# Fitting a minibinder to a Clp R domain-containing protein

The site on this Clp R domain-containing protein poses a mixed chemical problem. Methionine, isoleucine and aromatic side chains offer surface to bury, but they lie among acidic residues that need water or polar partners. Part of the site is helical and part is loop, and our 85-residue minibinder has to accommodate both.

Target sequence: MYERFTEEACRVIMLAEEEARRLGRTWIGTEHILLALIGQGSGTTTEVLNQLGVNLTETRIEVEKITGFSPGVTIDEIFEFTPKVMRVLELSAKEALQLGCNFISTEHLLLALIQEKESVAVRVLKSLGIELSQVRDQVLHKVKG

Starting binder: MSIEEAFKTAKEALREFRKSIREGDEEKAEEAAEQLKEYSEEAEENEDEFDGKEFSSLNIALFYLHLLAKKDIPEFIEEYKEILQ

The two are predicted to dock like this:
């Protein structure tokens, strides 16, 4: 389960907690995973997202526009993943298996994230004008290289 | 102690860890991380007892217990601090 996540993927989850805290949430949603993948700052997923025009500043603005924020929430109270995030974590293991990988990386998290079509993360990407098929194609292209 | 009591205590230790890091109290952060690491061993022994919604609401605590099973506490604290920056 979490034991199969790479260190990079684990850092994305820790970053997602910080993104949820910044927005005043007591839970981690798909939008926080998305922000963490962009904000990690290096690796294949960050390169793909940057090349497609996804940047942290604009994405944070769009997340706030869609979800709002609640300043004053104590950062110590973040204890849950949303059901959609739980599904993303499970789907990422399936993506890794389908690609013949023993470990779950940030690429598999991103591929799983965009499959959760009713999620806030997908709404944000679409609102920014991002084609999900291009995200998938670019990730798969770089994983081959 | 019961599984539910162990996770309630792990949740409290995680809360204290986060607070201690935010306040710059490294001694308390190390104490809280030690408590979390101790509970990761108990969680492994009692995995079969966790089920339902209350287990899912502790999922982030389980993530941190997993990390601390594999990492030095000073290393974990430095990585966590880097995330906050």
């Amino acid at each position: 389960m979490y034991e199969r996540f790479t260190e990079e993927a684990c850092r994305v989850i820790m970053l997602a907690e910080e993104e949820a805290r910044r927005l005043g949430r007591t839970w981690i949603g798909t939008e926080h995973i998305l922000l963490a993948l962009i904000g990690q700052g290096s690796g294949t997923t960050t390169e793909v997202l940057n090349q497609l025009g996804v940047n942290l500043t604009e994405t944070r603005i769009e997340v706030e526009k869609i979800t709002g924020f609640s300043p004053g929430v104590t950062i110590d109270e973040i204890f849950e993943f949303t059901p959609k995030v739980m599904r993303v974590l499970e789907l990422s293991a399936k993506e890794a298996l389908q690609l013949g990988c023993n470990f779950i990386s940030t690429e598999h998290l991103l591929l799983a994230l965009i499959q959760e079509k009713e999620s806030v993360a997908v709404r944000v990407l679409k609102s920014l004008g991002i084609e999900l098929s291009q995200v998938r194609d670019q990730v798969l292209h770089k994983v081959k290289g | 102690m019961s599984i539910e009591e162990a996770f309630k205590t792990a949740k409290e230790a995680l809360r204290e860890f986060r607070k201690s890091i935010r306040e710059g109290d490294e001694e308390k952060a190390e104490e809280a991380a030690e408590q979390l690491k101790e509970y990761s061993e108990e969680a492994e022994e009692n995995e079969d007892e966790f089920d339902g919604k209350e287990f899912s609401s502790l999922n982030i605590a389980l993530f941190y217990l997993h990390l601390l099973a594999k990492k030095d506490i000073p290393e974990f604290i430095e990585e966590y601090k880097e995330i906050l920056q």

At the start, binder helix 3 lies against the target's nonpolar patch around C10, I13, M14 and F81. Helix 1 follows the target loop from I75 to F79, and helix 4 reaches target R11, M14, L15 and E17.

All structures and effects on binding here are computed, not measured. Each trial changes the best design so far, the parent, and is compared with it; only an improvement replaces the parent.

## Trial 1: K71Q

For the binder in this complex, K71Q is predicted to be an affinity-neutral change. The lysine, in a binder loop, forms a salt bridge with target E7, while glutamine finds no lasting partner. The bridge apparently adds little, as is common for ion pairs that compete with water. The starting design remains the parent.

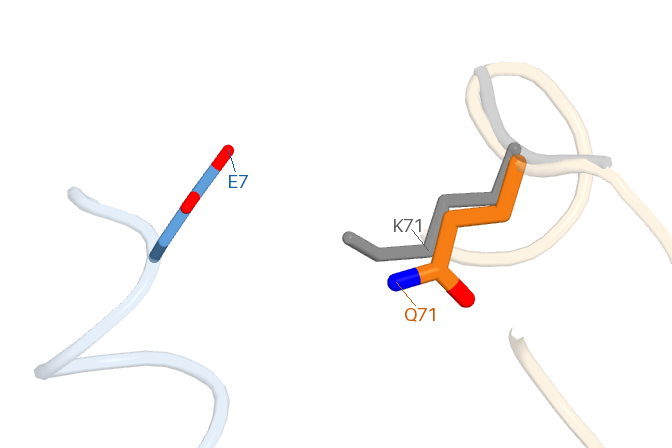
K71Q beside target E7, with the old side chain in gray, the new one in orange and the target in blue. These views use one predicted model apiece and draw its polar contacts as dashes; the discussion ignores those that don't recur across predictions.

## Trial 2: L67Y

L67Y seems to help binding in the prediction. On helix 3, tyrosine covers target C10 and M14 just as leucine does, but its broad ring may fit these sulfur-containing side chains better. Binder R18 also gains a hydrogen bond to the target backbone at I75, and binder L62 meets target Y2. The change is carried forward.

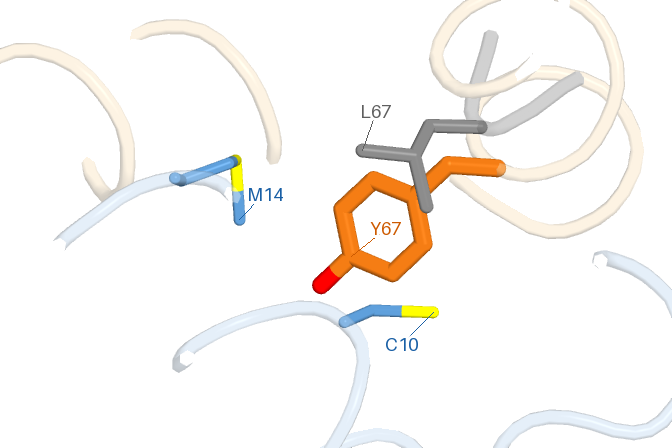
L67Y with target C10 and M14.

## Trial 3: L14F and N59T

Swapping in L14F and N59T is expected to leave a weaker binder. On helix 1, residue 14 trades target F79 for E17 and I78. On helix 3, asparagine grazes target Y2, F79 and F81, and threonine only F81. The binder moves, and its K11 and R15 also leave F79. Either change could be responsible, and neither is kept.

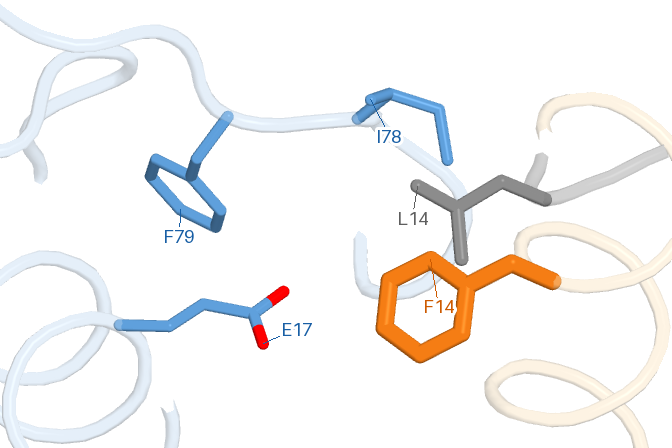
L14F with target E17, I78 and F79.

## Trial 4: S57K and I60Y

The S57K and I60Y variant is modelled as affinity-reducing. Binder loop residue 57 has no settled partner in either form. On helix 3, I60 nestles between target I28 and the stretch from I78 to F81; tyrosine gives up I78 and hydrogen-bonds to target E17. Binder L14 and R15 lose target F79. The ring may be too bulky here, though its effect is not isolated.

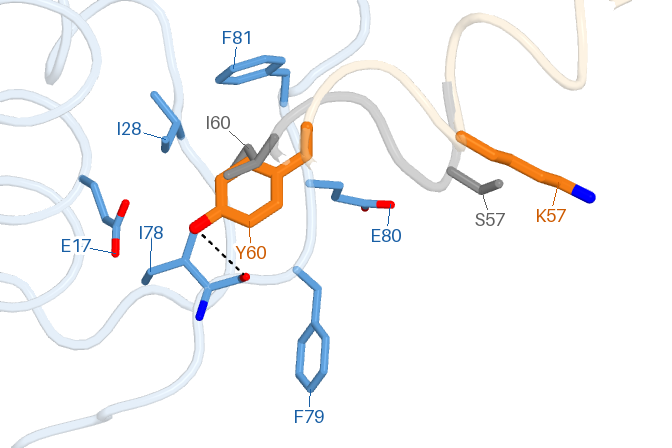
I60Y and S57K with target E17, I28 and I78 to F81.

## Trial 5: K11W

K11W seems to hurt predicted binding badly. The helix 1 lysine rests against target F79, and tryptophan reaches both I78 and F79. However, binder L14 and R15 lose F79, and binder R18 loses its hydrogen bond to target I75. The large indole probably gains its contact at its neighbours' expense.

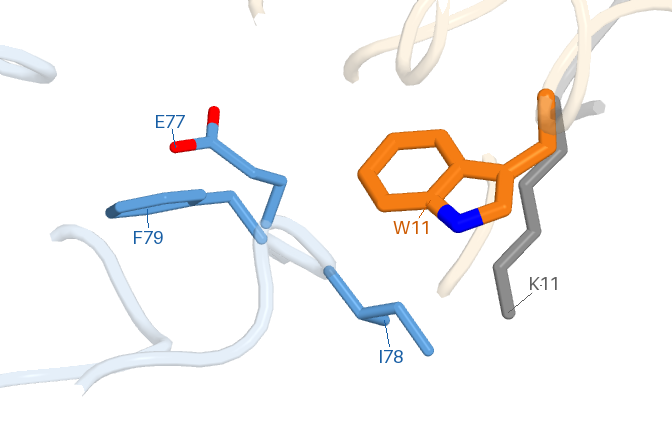
K11W with target E77, I78 and F79.

## Trial 6: N59R

Putting in N59R gives a binder computed to be weaker. Where asparagine only brushes the target, arginine hydrogen-bonds to Y2 and lies against Y2, F81 and M86. That looks attractive locally, but the binder repositions, separating its L14 from target F79 and its R18 from target I75. Accommodating the long side chain may cost more than it returns.

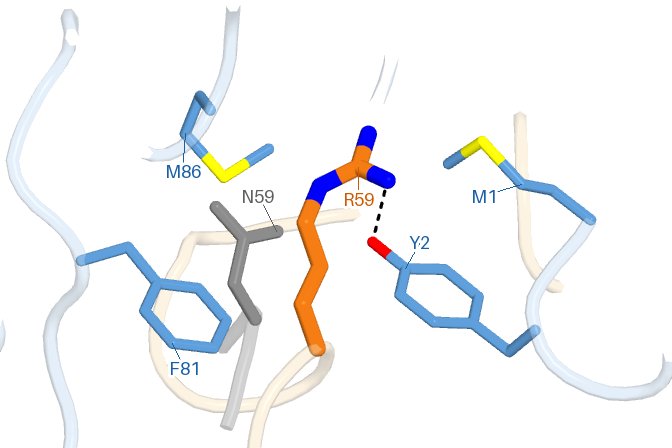
N59R with target M1, Y2, F81 and M86.

## Trial 7: L62I and E79A

In the modelled complex, L62I with E79A is affinity-neutral. Residue 62 on helix 3 keeps touching target Y2. On helix 4, alanine gives up the glutamate's salt bridge to target R11 and its contact with M14, while binder K11 and L14 slide from target F79 to I78. The bridge looks dispensable, unless other effects compensate. The parent is unchanged.

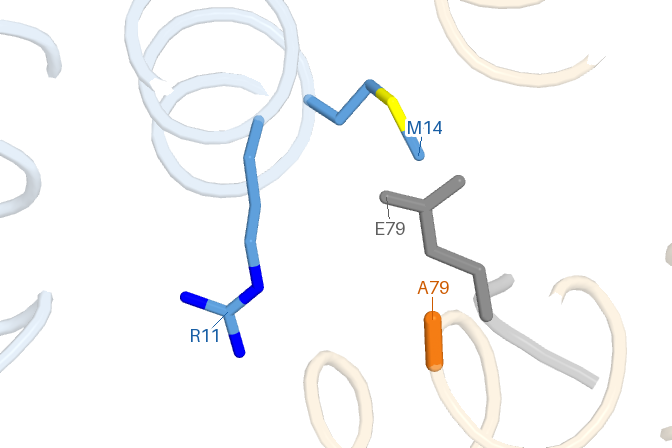
E79A with target R11 and M14.

## Trial 8: S57P and E79Y

S57P with E79Y appears to hurt predicted binding severely. In the parent, S57 has no regular partner and E79 engages target R11 and M14. The variant cannot be placed reliably on the target, so there are no new contacts to interpret. Proline could strain the binder loop, or tyrosine could crowd the interface, but both ideas are conjecture.

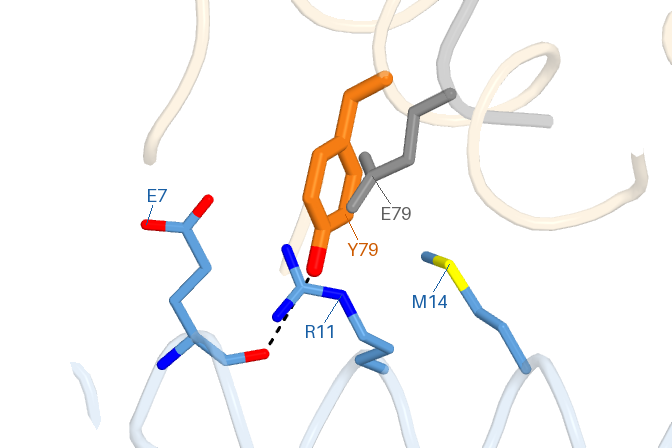
E79Y with target E7, R11 and M14.

## Trial 9: L14F and L84V

Swapping in L14F and L84V is expected to make a stronger binder. Residue 14 moves from target F79 to I78. On helix 4, valine settles against target E18, where leucine only skims E18 and I75. Binder K11 gains a salt bridge to target E80, while binder R18 loses one to E17.

Both changes join the parent. The contrast with trial 3 suggests that the accompanying change matters, but neither trial isolates L14F.

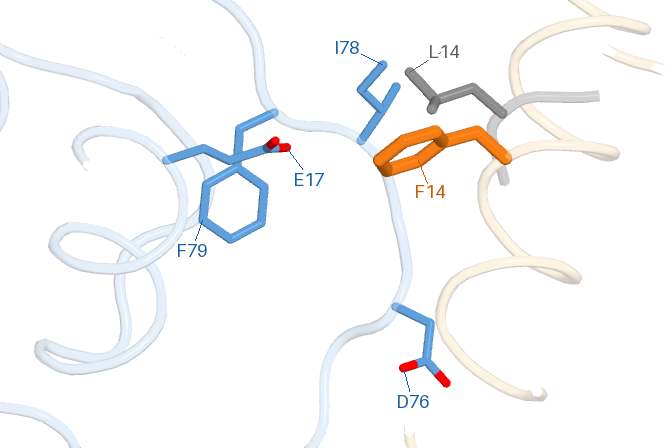
L14F with target E17, D76, I78 and F79.

## Trial 10: I60L and A61V

The I60L and A61V variant is predicted to be affinity-enhancing. Leucine keeps the isoleucine's contacts with target I78 to F81, adds E17 and I28, and forms a backbone-to-backbone hydrogen bond with F79. Next door on helix 3, valine leans on target F79, where alanine only grazes I78. Binder K11, F14 and R15 also gather around F79.

Together, the two aliphatic side chains may seat the target loop more snugly between helices 1 and 3. Both are carried forward.

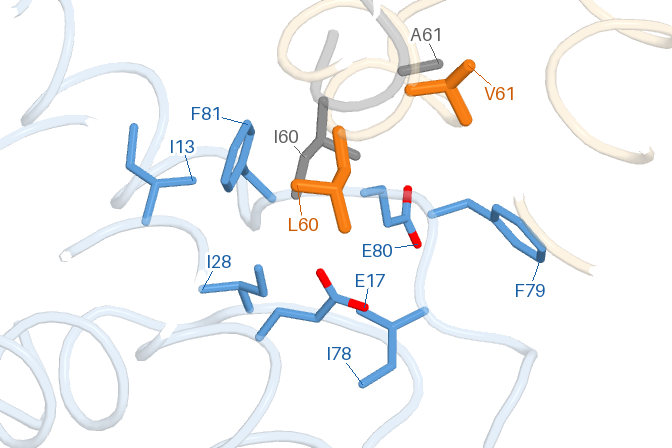
I60L and A61V with target I13, E17, I28 and I78 to F81.

## Trial 11: N59V and F63L

N59V with F63L seems to hurt computed binding. In this parent, N59 hydrogen-bonds to the target backbone at F79 and F81 and touches E80, F81 and M86; valine keeps only the nonpolar contacts with F81 and M86. Further along helix 3, F63 spans target Y2, C10, I13, M14 and F81, whereas leucine reaches Y2, F5 and I13. Both positions lose interactions, so the blame cannot be divided here.

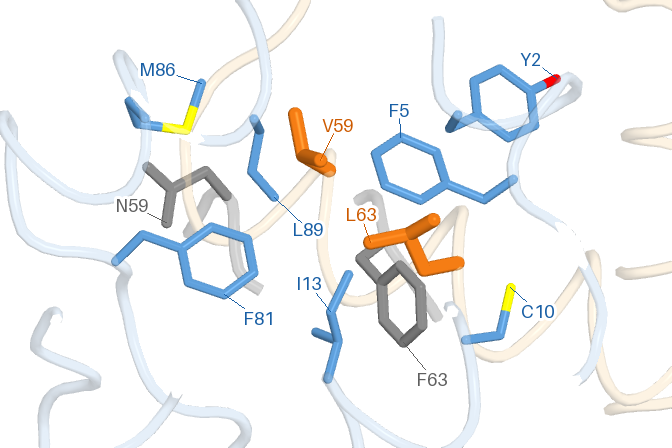
F63L and N59V with target Y2, F5, C10, I13, F81 and M86.

## Trial 12: N59T

N59T alone leaves a binder predicted to be weaker. Threonine stays against target F81 and M86 but loses the E80 contact and both hydrogen bonds, and binder L58 comes off target F79. The bond to F79 uses main-chain atoms, so asparagine probably helps position the backbone in a way that the β-branched threonine and valine do not.

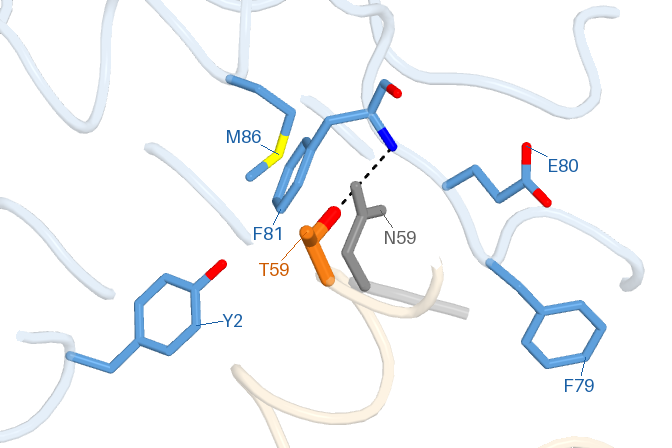
N59T with target Y2, F79, E80, F81 and M86.

## Trial 13: K11E and S57D

Together, K11E and S57D are computed to reduce affinity. Residue 11 still touches target F79, but aspartate loses the serine's light contact with F79 and E80. Binder L58 also leaves F79, and N59 loses its backbone bond to it. Added negative charge near an acidic target loop is a plausible cause, though neither change is tested alone.

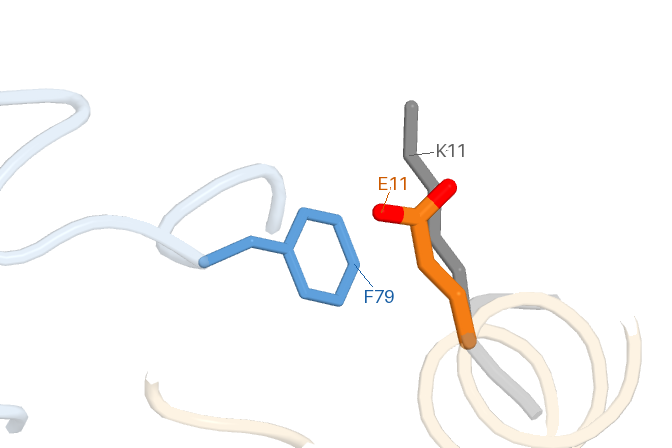
K11E with target F79.

## Trial 14: R18K

R18K seems to hurt binding in the prediction. From helix 1, arginine forms a salt bridge with target E17, hydrogen-bonds to the backbone of D76 and I78, and lies against D76 and F79. Lysine keeps only the salt bridge, and binder L58 and N59 lose loop contacts too. Charge alone appears insufficient: the branched guanidinium can reach more widely spaced acceptors than a single amine.

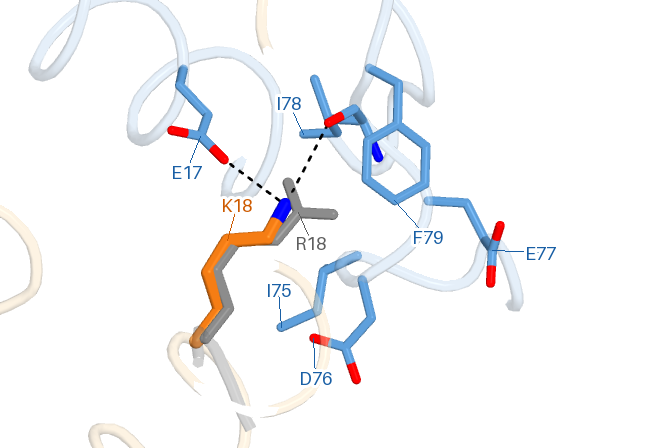
R18K with target E17 and I75 to F79.

## Trial 15: F55K

Swapping in F55K is expected to leave an equally good binder. Neither side chain at this binder loop position engages the target consistently, which probably explains why so drastic a chemical change is tolerated. Binder K70 loses a hydrogen bond to the backbone of target E3 at no evident cost. The parent keeps F55.

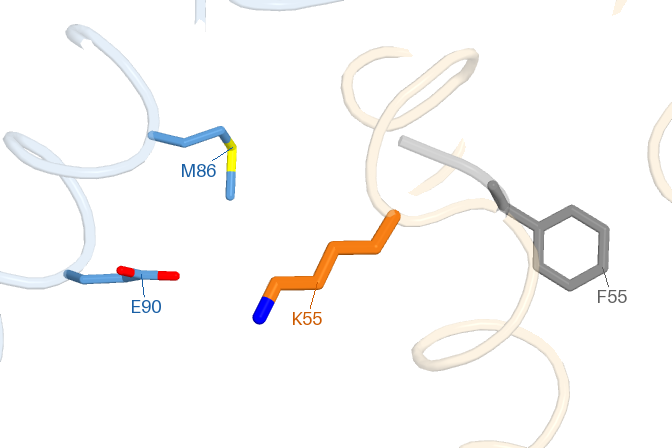
F55K with target M86 and E90.

## Trial 16: R15K and F63L

The R15K and F63L variant is modelled as affinity-reducing. On helix 1, lysine preserves the salt bridge to target E77 but lies against D76 and E77 instead of F79. Leucine at 63 loses target F81. The binder settles differently, with its K11 and F14 also off F79. This pair alone cannot tell us which change drives the movement.

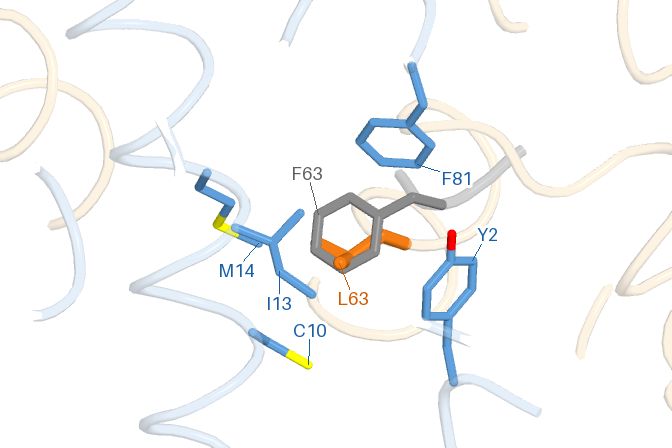
F63L with target Y2, C10, I13, M14 and F81.

## Trial 17: F63L

F63L by itself seems to hurt predicted binding. Leucine retains target Y2, C10, I13 and M14 but again misses F81. The binder moves, and its K11, F14 and R15 all lose target F79. Since this happens without R15K, the phenylalanine ring probably helps set the binder's orientation by bridging the target's helical surface and its loop.

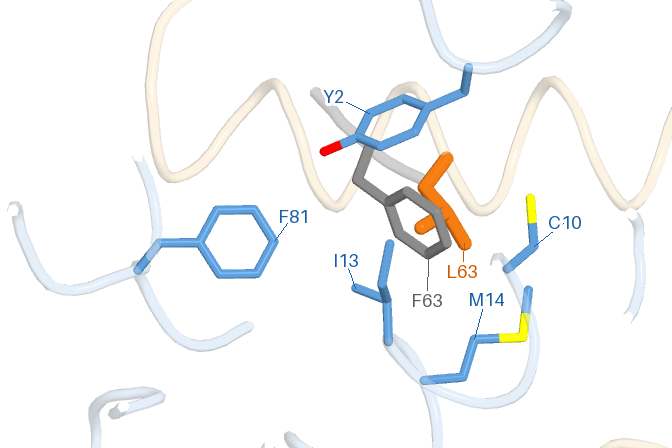
F63L among target Y2, C10, I13, M14 and F81.

## Trial 18: A10G and N59T

Introducing A10G and N59T is expected to leave a far weaker binder. Threonine again loses the hydrogen bonds to target F79 and F81. Binder residue 10 has no persistent target contact in either form, yet the binder shifts and its K11, F14 and R15 leave F79. The loss exceeds that of N59T alone, perhaps because glycine destabilizes helix 1.

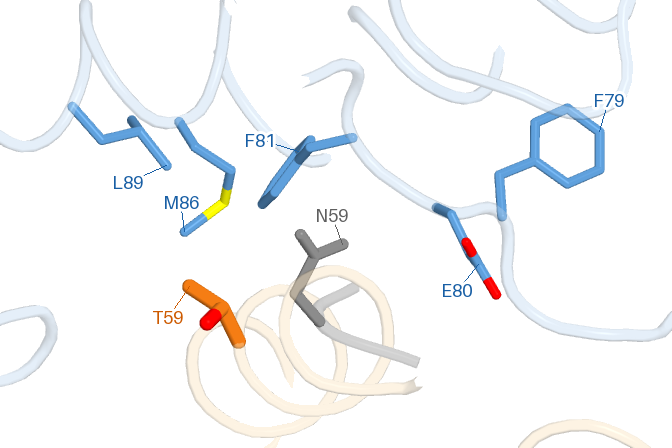
N59T with target F79, E80, F81, M86 and L89.

## Trial 19: R15K and R18K

For the modelled complex, R15K with R18K is an affinity-reducing change. The lysines keep their respective salt bridges to target E77 and E17, but both lose F79, and residue 18 no longer hydrogen-bonds to the target backbone. This again suggests that arginine supplies more than charge. R18K is already unfavorable alone, so any separate cost of R15K remains uncertain.

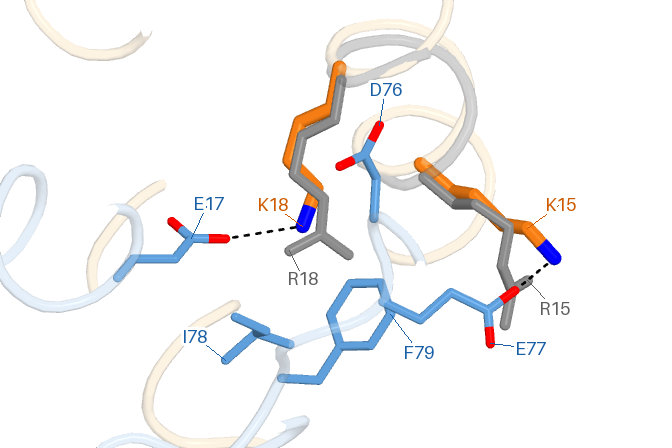
R18K and R15K with target E17 and D76 to F79.

## The final design: L14F, I60L, A61V, L67Y and L84V

The best design is the parent established in trial 10. It is predicted to bind far better than the starting design, and its interface is modelled with confidence.

Final binder: MSIEEAFKTAKEAFREFRKSIREGDEEKAEEAAEQLKEYSEEAEENEDEFDGKEFSSLNLVLFYLHYLAKKDIPEFIEEYKEIVQ

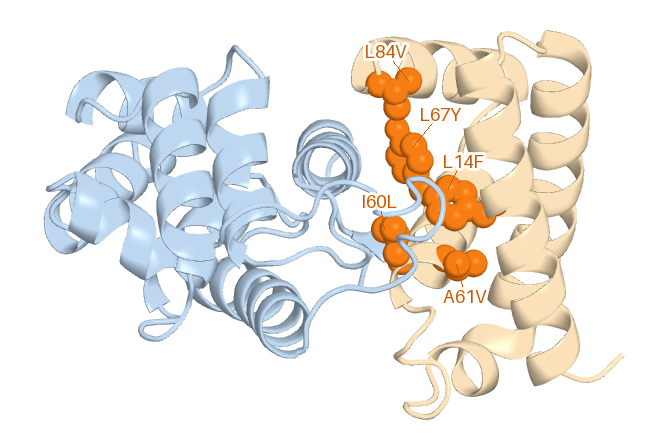
The final complex, with the target in pale blue, the binder in pale orange and the side chains that differ from the start as orange spheres.

## What this target wants from a binder

The predictions favor a closely fitted nonpolar face on binder helix 3: phenylalanine at 63 reaching from the target helices to F81, tyrosine at 67 over target C10 and M14, and the aliphatic pair L60 and V61 against the target loop. Binder K11, F14, R15 and L58 help enclose target F79. Binder F14 and V84 are likewise supported only as a pair.

They also favor hydrogen bonds to that loop's backbone, from asparagine at binder position 59 and arginine at 18. The salt bridges from binder K71 and E79 seem less important, and position 55 tolerates lysine.

The predictions argue against tryptophan at binder position 11, lysine at 18, arginine or threonine at 59, and leucine at 63. Paired changes also cast doubt on glycine at 10, tyrosine at 60 or 79, proline at 57, and extra acids near the target loop. A new local contact tends not to pay when it pulls the rest of the binder away from that loop.